User: Which surface does the binder cover on this target, a DUF3572 domain-containing protein from Alphaproteobacteria?

The target sequence: MPKDNDRGRGAPLETARQLALDALLFLAGDTLRITKFLNVTGMEAATLRERARDDETLIAVLEYLLADETLLFVFAANGSHRPDEVAPALERLQREGDMSGGRR

The starting minibinder, 90 residues long: MSVDELVRRLEEEARRLVDRFAREGLSESEFADALSVLSGGGIERVVDRVLRERGVELSEEERRRILEELRRRLPEFLFELVELFYAAAA

Reply: It covers a mostly helical face, including the target's Leu25, Ala28, Thr31, Leu38 and Arg49, using its second and fourth helices. All structures and binding outcomes here are computational estimates, and none has been measured.

User: Each mutant alters the best binder design so far. Is p.Glu76Gly predicted to favour binding or disfavour it?

Reply: Disfavour it, and no reliable pose emerges. Glu76 has no steady target contact, so contacts don't explain this. Flexible glycine may unsettle the fourth helix.

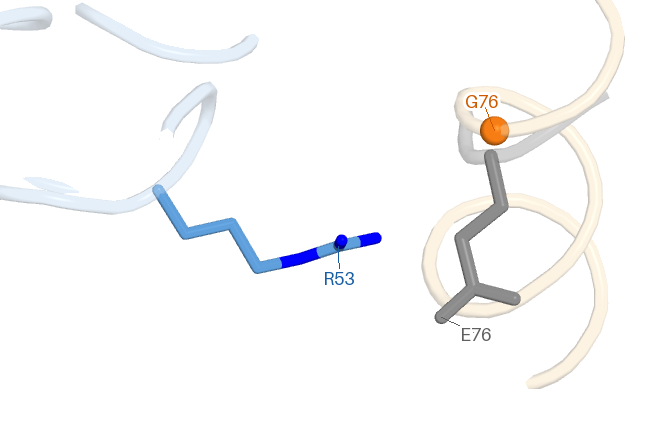
p.Glu76Gly near target Arg53, with old side chains in gray, new ones in orange and target residues in blue. In every panel, a dashed line is a polar contact in that particular model; the text counts only contacts that most of the models share.

User: Is p.Phe79Leu/p.Tyr86Phe expected to bind less well?

Reply: No, better, and it becomes the best design so far. In the fourth helix, Leu79 keeps the target's Arg49 and trades its Leu24 and Ala52 for Leu48. Phe86 gives up a hydrogen bond to target Thr35, still rests against that residue and Leu38, and adds Ala45. Both nonpolar side chains seem to fit, but neither can take sole credit.

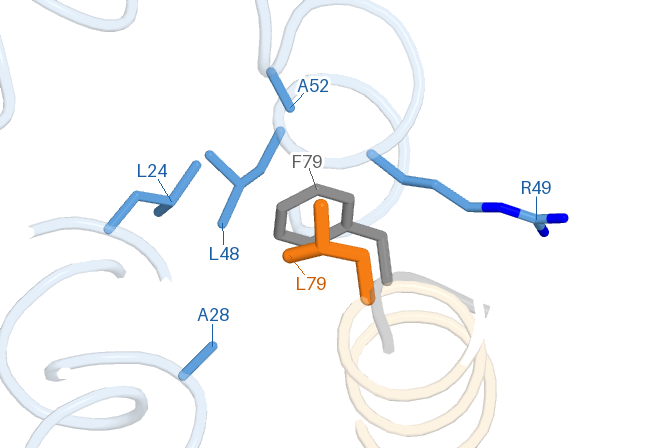
p.Phe79Leu with target Leu24, Ala28, Leu48, Arg49 and Ala52.

User: Suppose I say p.Glu28Asp/p.Phe86Arg would impair recognition. True?

Reply: True, severely, in the prediction, with no dependable pose. Binder Glu28, in the second helix, only grazes target Thr31. The likelier cause is arginine bringing charge into Phe86's largely nonpolar site.

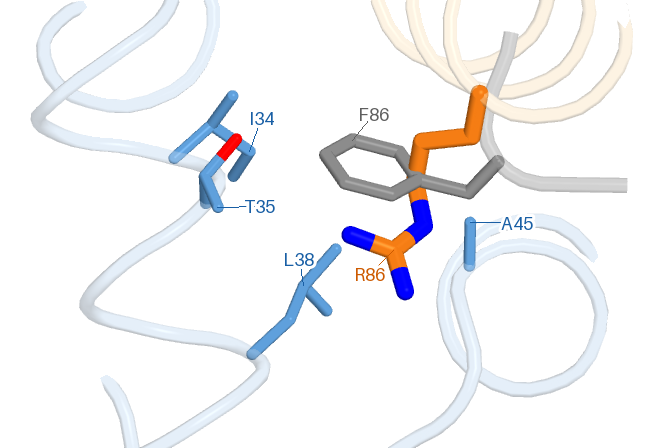
p.Phe86Arg with target Ile34, Thr35, Leu38 and Ala45.

User: Is p.Leu79Ala going to bind worse?

Reply: Yes, far worse by prediction, and its placement is uncertain. Alanine is probably too short to replace leucine against the target's Leu48 and Arg49.

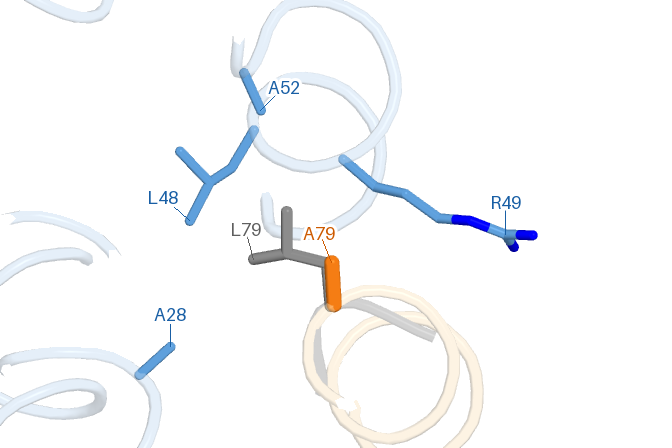
p.Leu79Ala laid onto the earlier pose, with target Ala28, Leu48, Arg49 and Ala52.

User: Does p.Leu78Met favour binding or disfavour it?

Reply: Neither, the prediction suggests, so leucine stays. Leu78, in the fourth helix, brushes the target's Leu25 and Ala28. Methionine settles against Ala28, and binder Leu35 gains target Thr31. A similarly sized nonpolar chain appears tolerated.

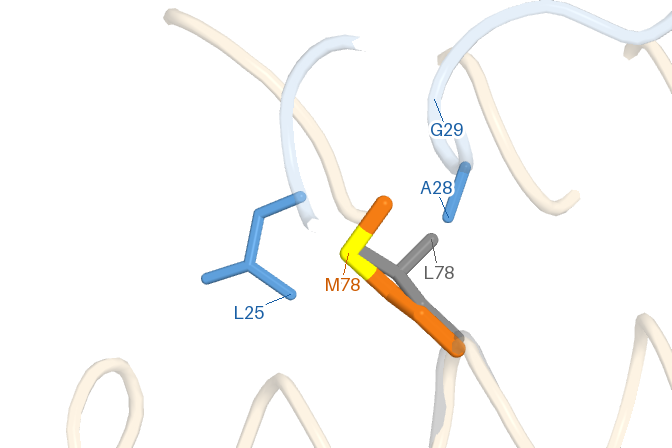
p.Leu78Met with target Leu25, Ala28 and Gly29.

User: Does p.Glu80Trp/p.Val82Ile bind less well?

Reply: Yes, less well, as modelled. In the fourth helix, Trp80 lies against target Arg49 but cannot form glutamate's salt bridge. Ile82 keeps valine's contact with target Ile34 and adds Ala28. Losing a polar partner for the arginine may outweigh the extra packing.

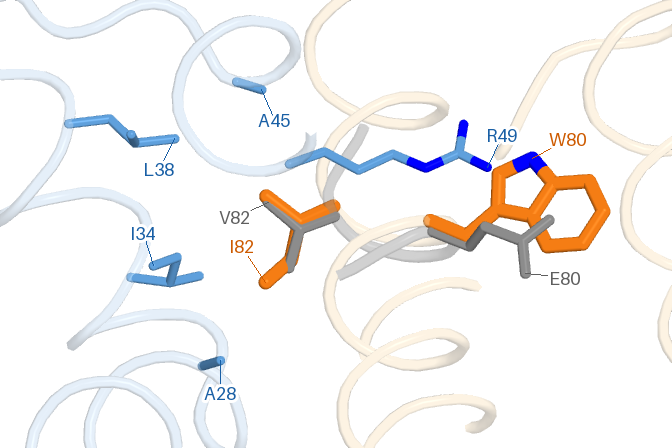
p.Glu80Trp/p.Val82Ile with target Ala28, Ile34, Leu38, Ala45 and Arg49.

User: Would it be true to say p.Leu78Arg impairs recognition?

Reply: True, the predicted loss is large, leaving no trustworthy pose. Unlike methionine, arginine puts a charge beside the target's nonpolar Leu25 and Ala28, which is probably costly.

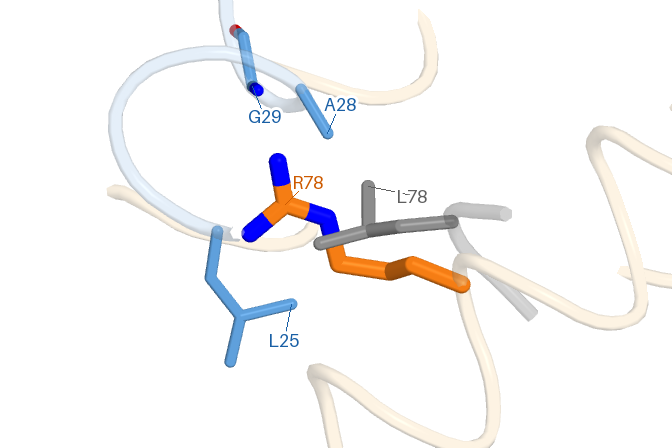
p.Leu78Arg laid onto the earlier pose, with target Leu25, Ala28 and Gly29.

User: Will p.Ala32Thr/p.Leu79Lys bind worse?

Reply: Yes, much worse is expected, and the pose is unresolved. Ala32, in the second helix, just reaches target Thr31. Lys79 would put positive charge by target Leu48 and Arg49, a plausible cause, though threonine may contribute.

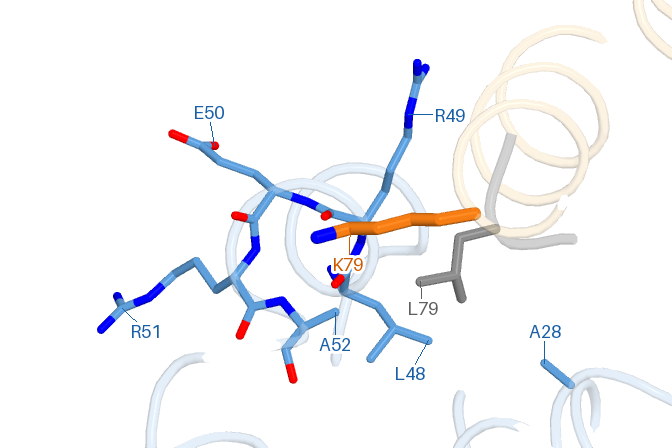
p.Leu79Lys laid onto the earlier pose, with target Ala28, Leu48, Arg49, Glu50, Arg51 and Ala52.

User: Does p.Phe31Gln/p.Val82Ile help binding or hinder it?

Reply: It hinders predicted binding greatly, with no settled pose. Binder Phe31 rests on target Thr31, and Val82 on target Ile34. Ile82 allows a pose alongside Trp80, so suspicion falls on replacing the aromatic ring with polar glutamine.

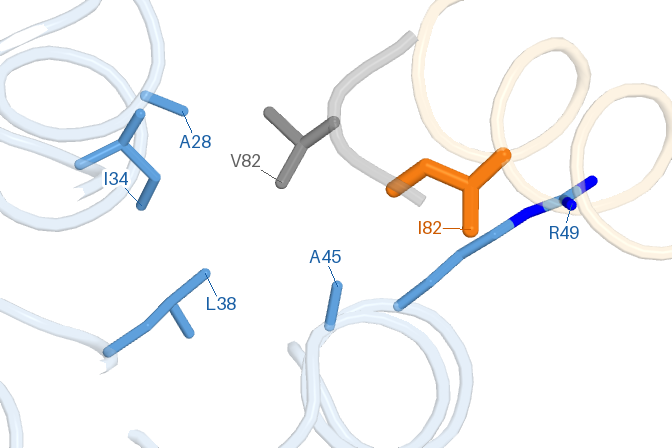
p.Val82Ile laid onto the earlier pose, with target Ala28, Ile34, Leu38, Ala45 and Arg49.

User: Does p.Ala32Gly/p.Leu79Val bind less well?

Reply: Yes, far less well in the model, which cannot place it reliably. Valine may fall short of target Leu48, and glycine removes the small side chain near target Thr31. Both also suit helices less.

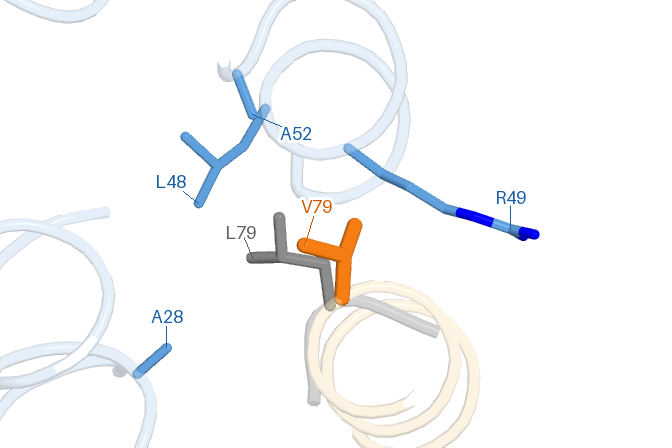
p.Leu79Val laid onto the earlier pose, with target Ala28, Leu48, Arg49 and Ala52.

User: My claim is that p.Phe86Asn would impair recognition. True?

Reply: True, the computed impairment is large and the pose doubtful. Small, polar asparagine presumably cannot cover the target's Thr35, Leu38 and Ala45 as a ring does.

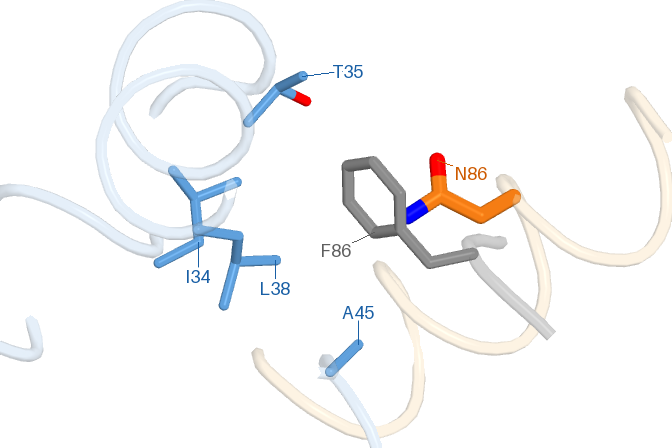
p.Phe86Asn with target Ile34, Thr35, Leu38 and Ala45.

User: Is p.Leu78Pro/p.Leu79Tyr going to bind worse?

Reply: Yes, far worse by prediction, without a credible pose. Proline may break the helix facing target Leu25 and Ala28, while tyrosine brings a hydroxyl toward target Leu48. Their effects cannot be separated.

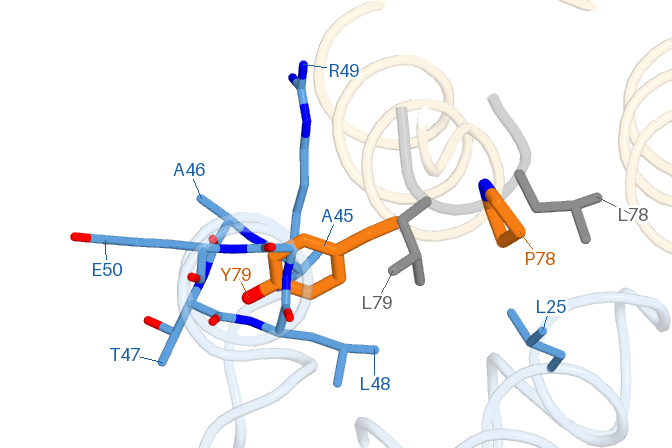
p.Leu78Pro/p.Leu79Tyr laid onto the earlier pose, with target Leu25 and Ala45 through Glu50.

User: Does p.Glu80Asp/p.Phe86Pro favour binding or disfavour it?

Reply: It strongly disfavours modelled binding, and no clear pose remains. Aspartate keeps the charge facing target Arg49, with less reach. Proline removes the ring from target Leu38 and may distort the helix.

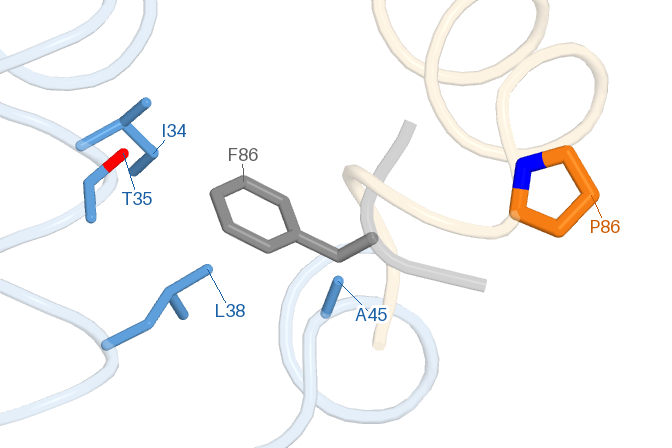
p.Phe86Pro laid onto the earlier pose, with target Ile34, Thr35, Leu38 and Ala45.

User: Does p.Leu26Gly bind less well?

Reply: No, it is predicted to bind far better and is now the best design so far. Neither residue at this loop position contacts the target steadily. Elsewhere, binder Leu78, Phe85 and Phe86 gain packing on target Leu25, Thr31 and Ile34, respectively, while binder Phe31 and Leu35 lose target Thr31 and Asp30. A more flexible loop may let the helices seat differently.

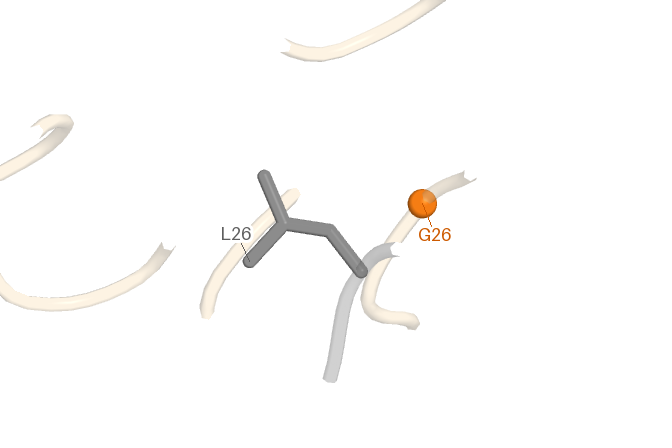
p.Leu26Gly, with no target residue near enough to draw.

User: True or not, p.Ala32Arg/p.Phe85His would impair recognition?

Reply: True, and heavily, as computed. Arg32 only skims target Thr31, whereas alanine also skims Gly29. In the fourth helix, His85 loses phenylalanine's packing on target Thr31, perhaps because it is smaller and more polar. Binder Arg72 also loses its backbone hydrogen bond to target Arg53.

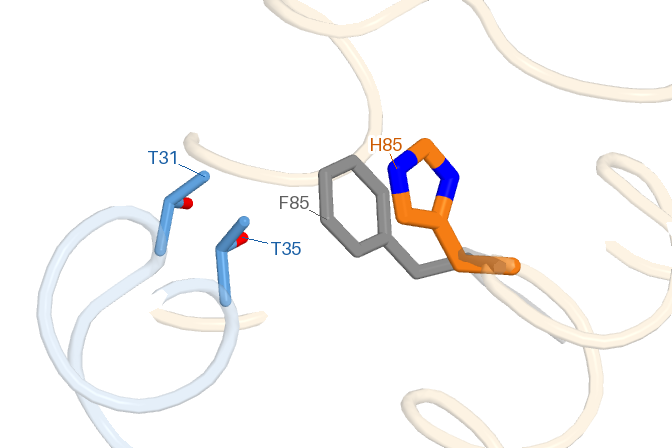
p.Phe85His with target Thr31 and Thr35.

User: Will p.Ala32Leu/p.Arg72Lys bind worse?

Reply: Yes, much worse in the prediction. Leu32 packs against target Thr31, but Lys72, in the fourth helix, merely brushes target Arg53, losing the backbone hydrogen bond. Lysine may lack arginine's reach and bonding options, though leucine could share the blame.

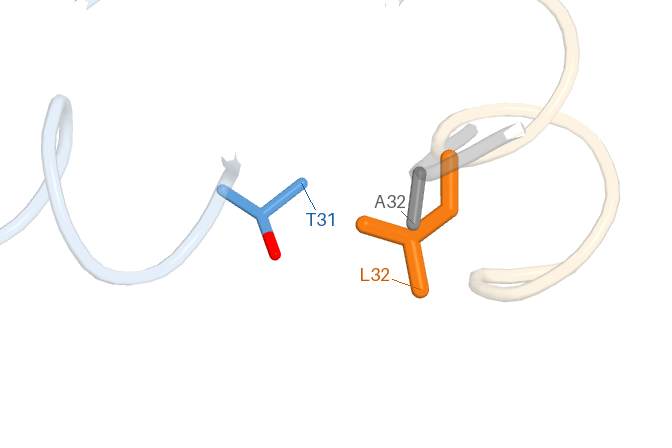
p.Ala32Leu with target Thr31.

User: Does p.Pro75Ser/p.Glu80Asn favour binding or disfavour it?

Reply: It favours predicted binding, giving a new best design so far. Ser75 keeps proline's contact with target Leu25, and Asn80 replaces the salt bridge to target Arg49 with a hydrogen bond. Binder Arg72 gains target Gln18, while Val82 loses target Ile34. Binder Glu68 hydrogen-bonds to target Ser80, despite nearing the like-charged target Asp22. Removing proline may relax the fourth helix, but neither change is isolated.

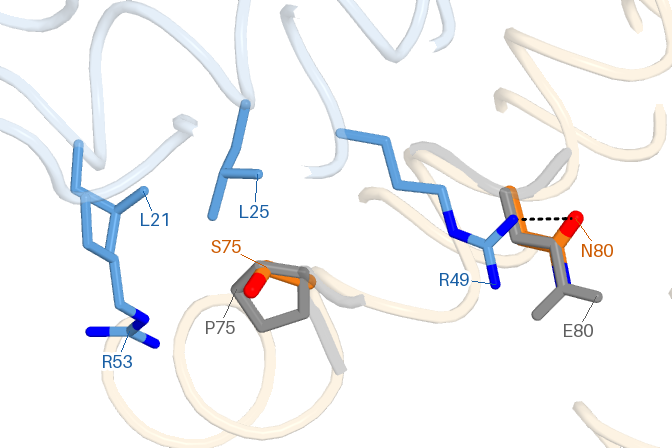
p.Pro75Ser/p.Glu80Asn with target Leu21, Leu25, Arg49 and Arg53.

User: Does p.Arg72Glu/p.Asn80Glu bind less well?

Reply: Yes, less well, as modelled. Glu72 and Glu80 form salt bridges with target Arg53 and Arg49, respectively, and the backbone hydrogen bond to Arg53 persists. However, Arg72's packing on target Gln18 and Leu21 and its salt bridge to Asp22 disappear, as does binder Glu68's bond to target Ser80. Those losses apparently outweigh the gains.

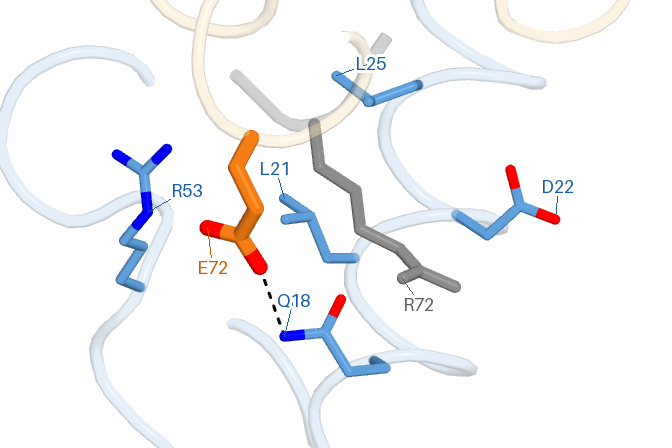
p.Arg72Glu with target Gln18, Leu21, Asp22, Leu25 and Arg53.

User: Say p.Ser75Pro/p.Phe77Ile would impair recognition. True?

Reply: True, the predicted drop is large. Pro75 touches target Leu21 as well as Leu25, and neither residue at binder position 77 has steady target contact. Binder Leu35 loses target Thr31, and Glu68 loses target Ser80. Proline may bend the helix, or isoleucine may disturb the binder's own packing.

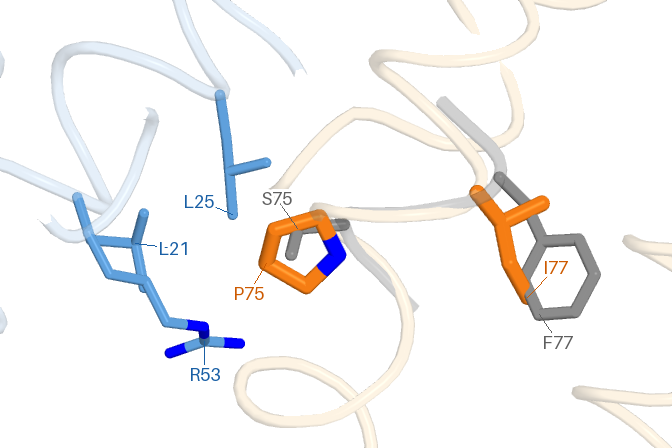
p.Ser75Pro/p.Phe77Ile with target Leu21, Leu25 and Arg53.

User: Which design is best overall?

Reply: The one carrying p.Leu26Gly/p.Pro75Ser/p.Phe79Leu/p.Glu80Asn/p.Tyr86Phe. It has a confidently modelled interface and is predicted to bind far better than the start.

Its sequence: MSVDELVRRLEEEARRLVDRFAREGGSESEFADALSVLSGGGIERVVDRVLRERGVELSEEERRRILEELRRRLSEFLLNLVELFFAAAA

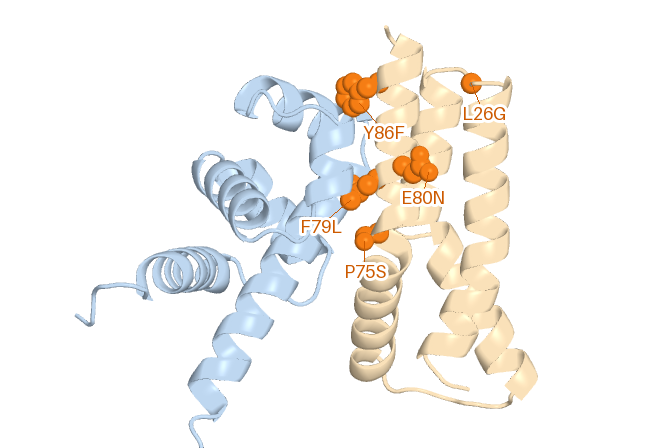
The whole final complex, with the target pale blue, the binder pale orange and side chains that differ from the start as orange spheres.

User: What does this target want from a binder?

Reply: The predictions favour a nonpolar face on the binder's fourth helix: leucine or methionine at 78 against target Leu25 and Ala28, leucine at 79 against target Leu48 and Arg49, and phenylalanines at 85 and 86 over target Thr31, Ile34, Thr35, Leu38 and Ala45. The second helix adds Leu35 against target Gly29 and Thr31.

Around that face, they favour polar partners. Binder Glu76, Asn80 and Glu83 surround target Arg49, binder Arg72 pairs with target Asp22, and binder Glu68 bonds to target Ser80. Glycine suits the binder's loop at 26, and serine at 75 does well together with Asn80.

They argue against charge at binder position 78, shortening Leu79 and putting a small polar residue at 86. Glycine or proline within the fourth helix, and replacing Ala32 or Arg72, also look unfavourable, though that evidence comes mostly from paired changes.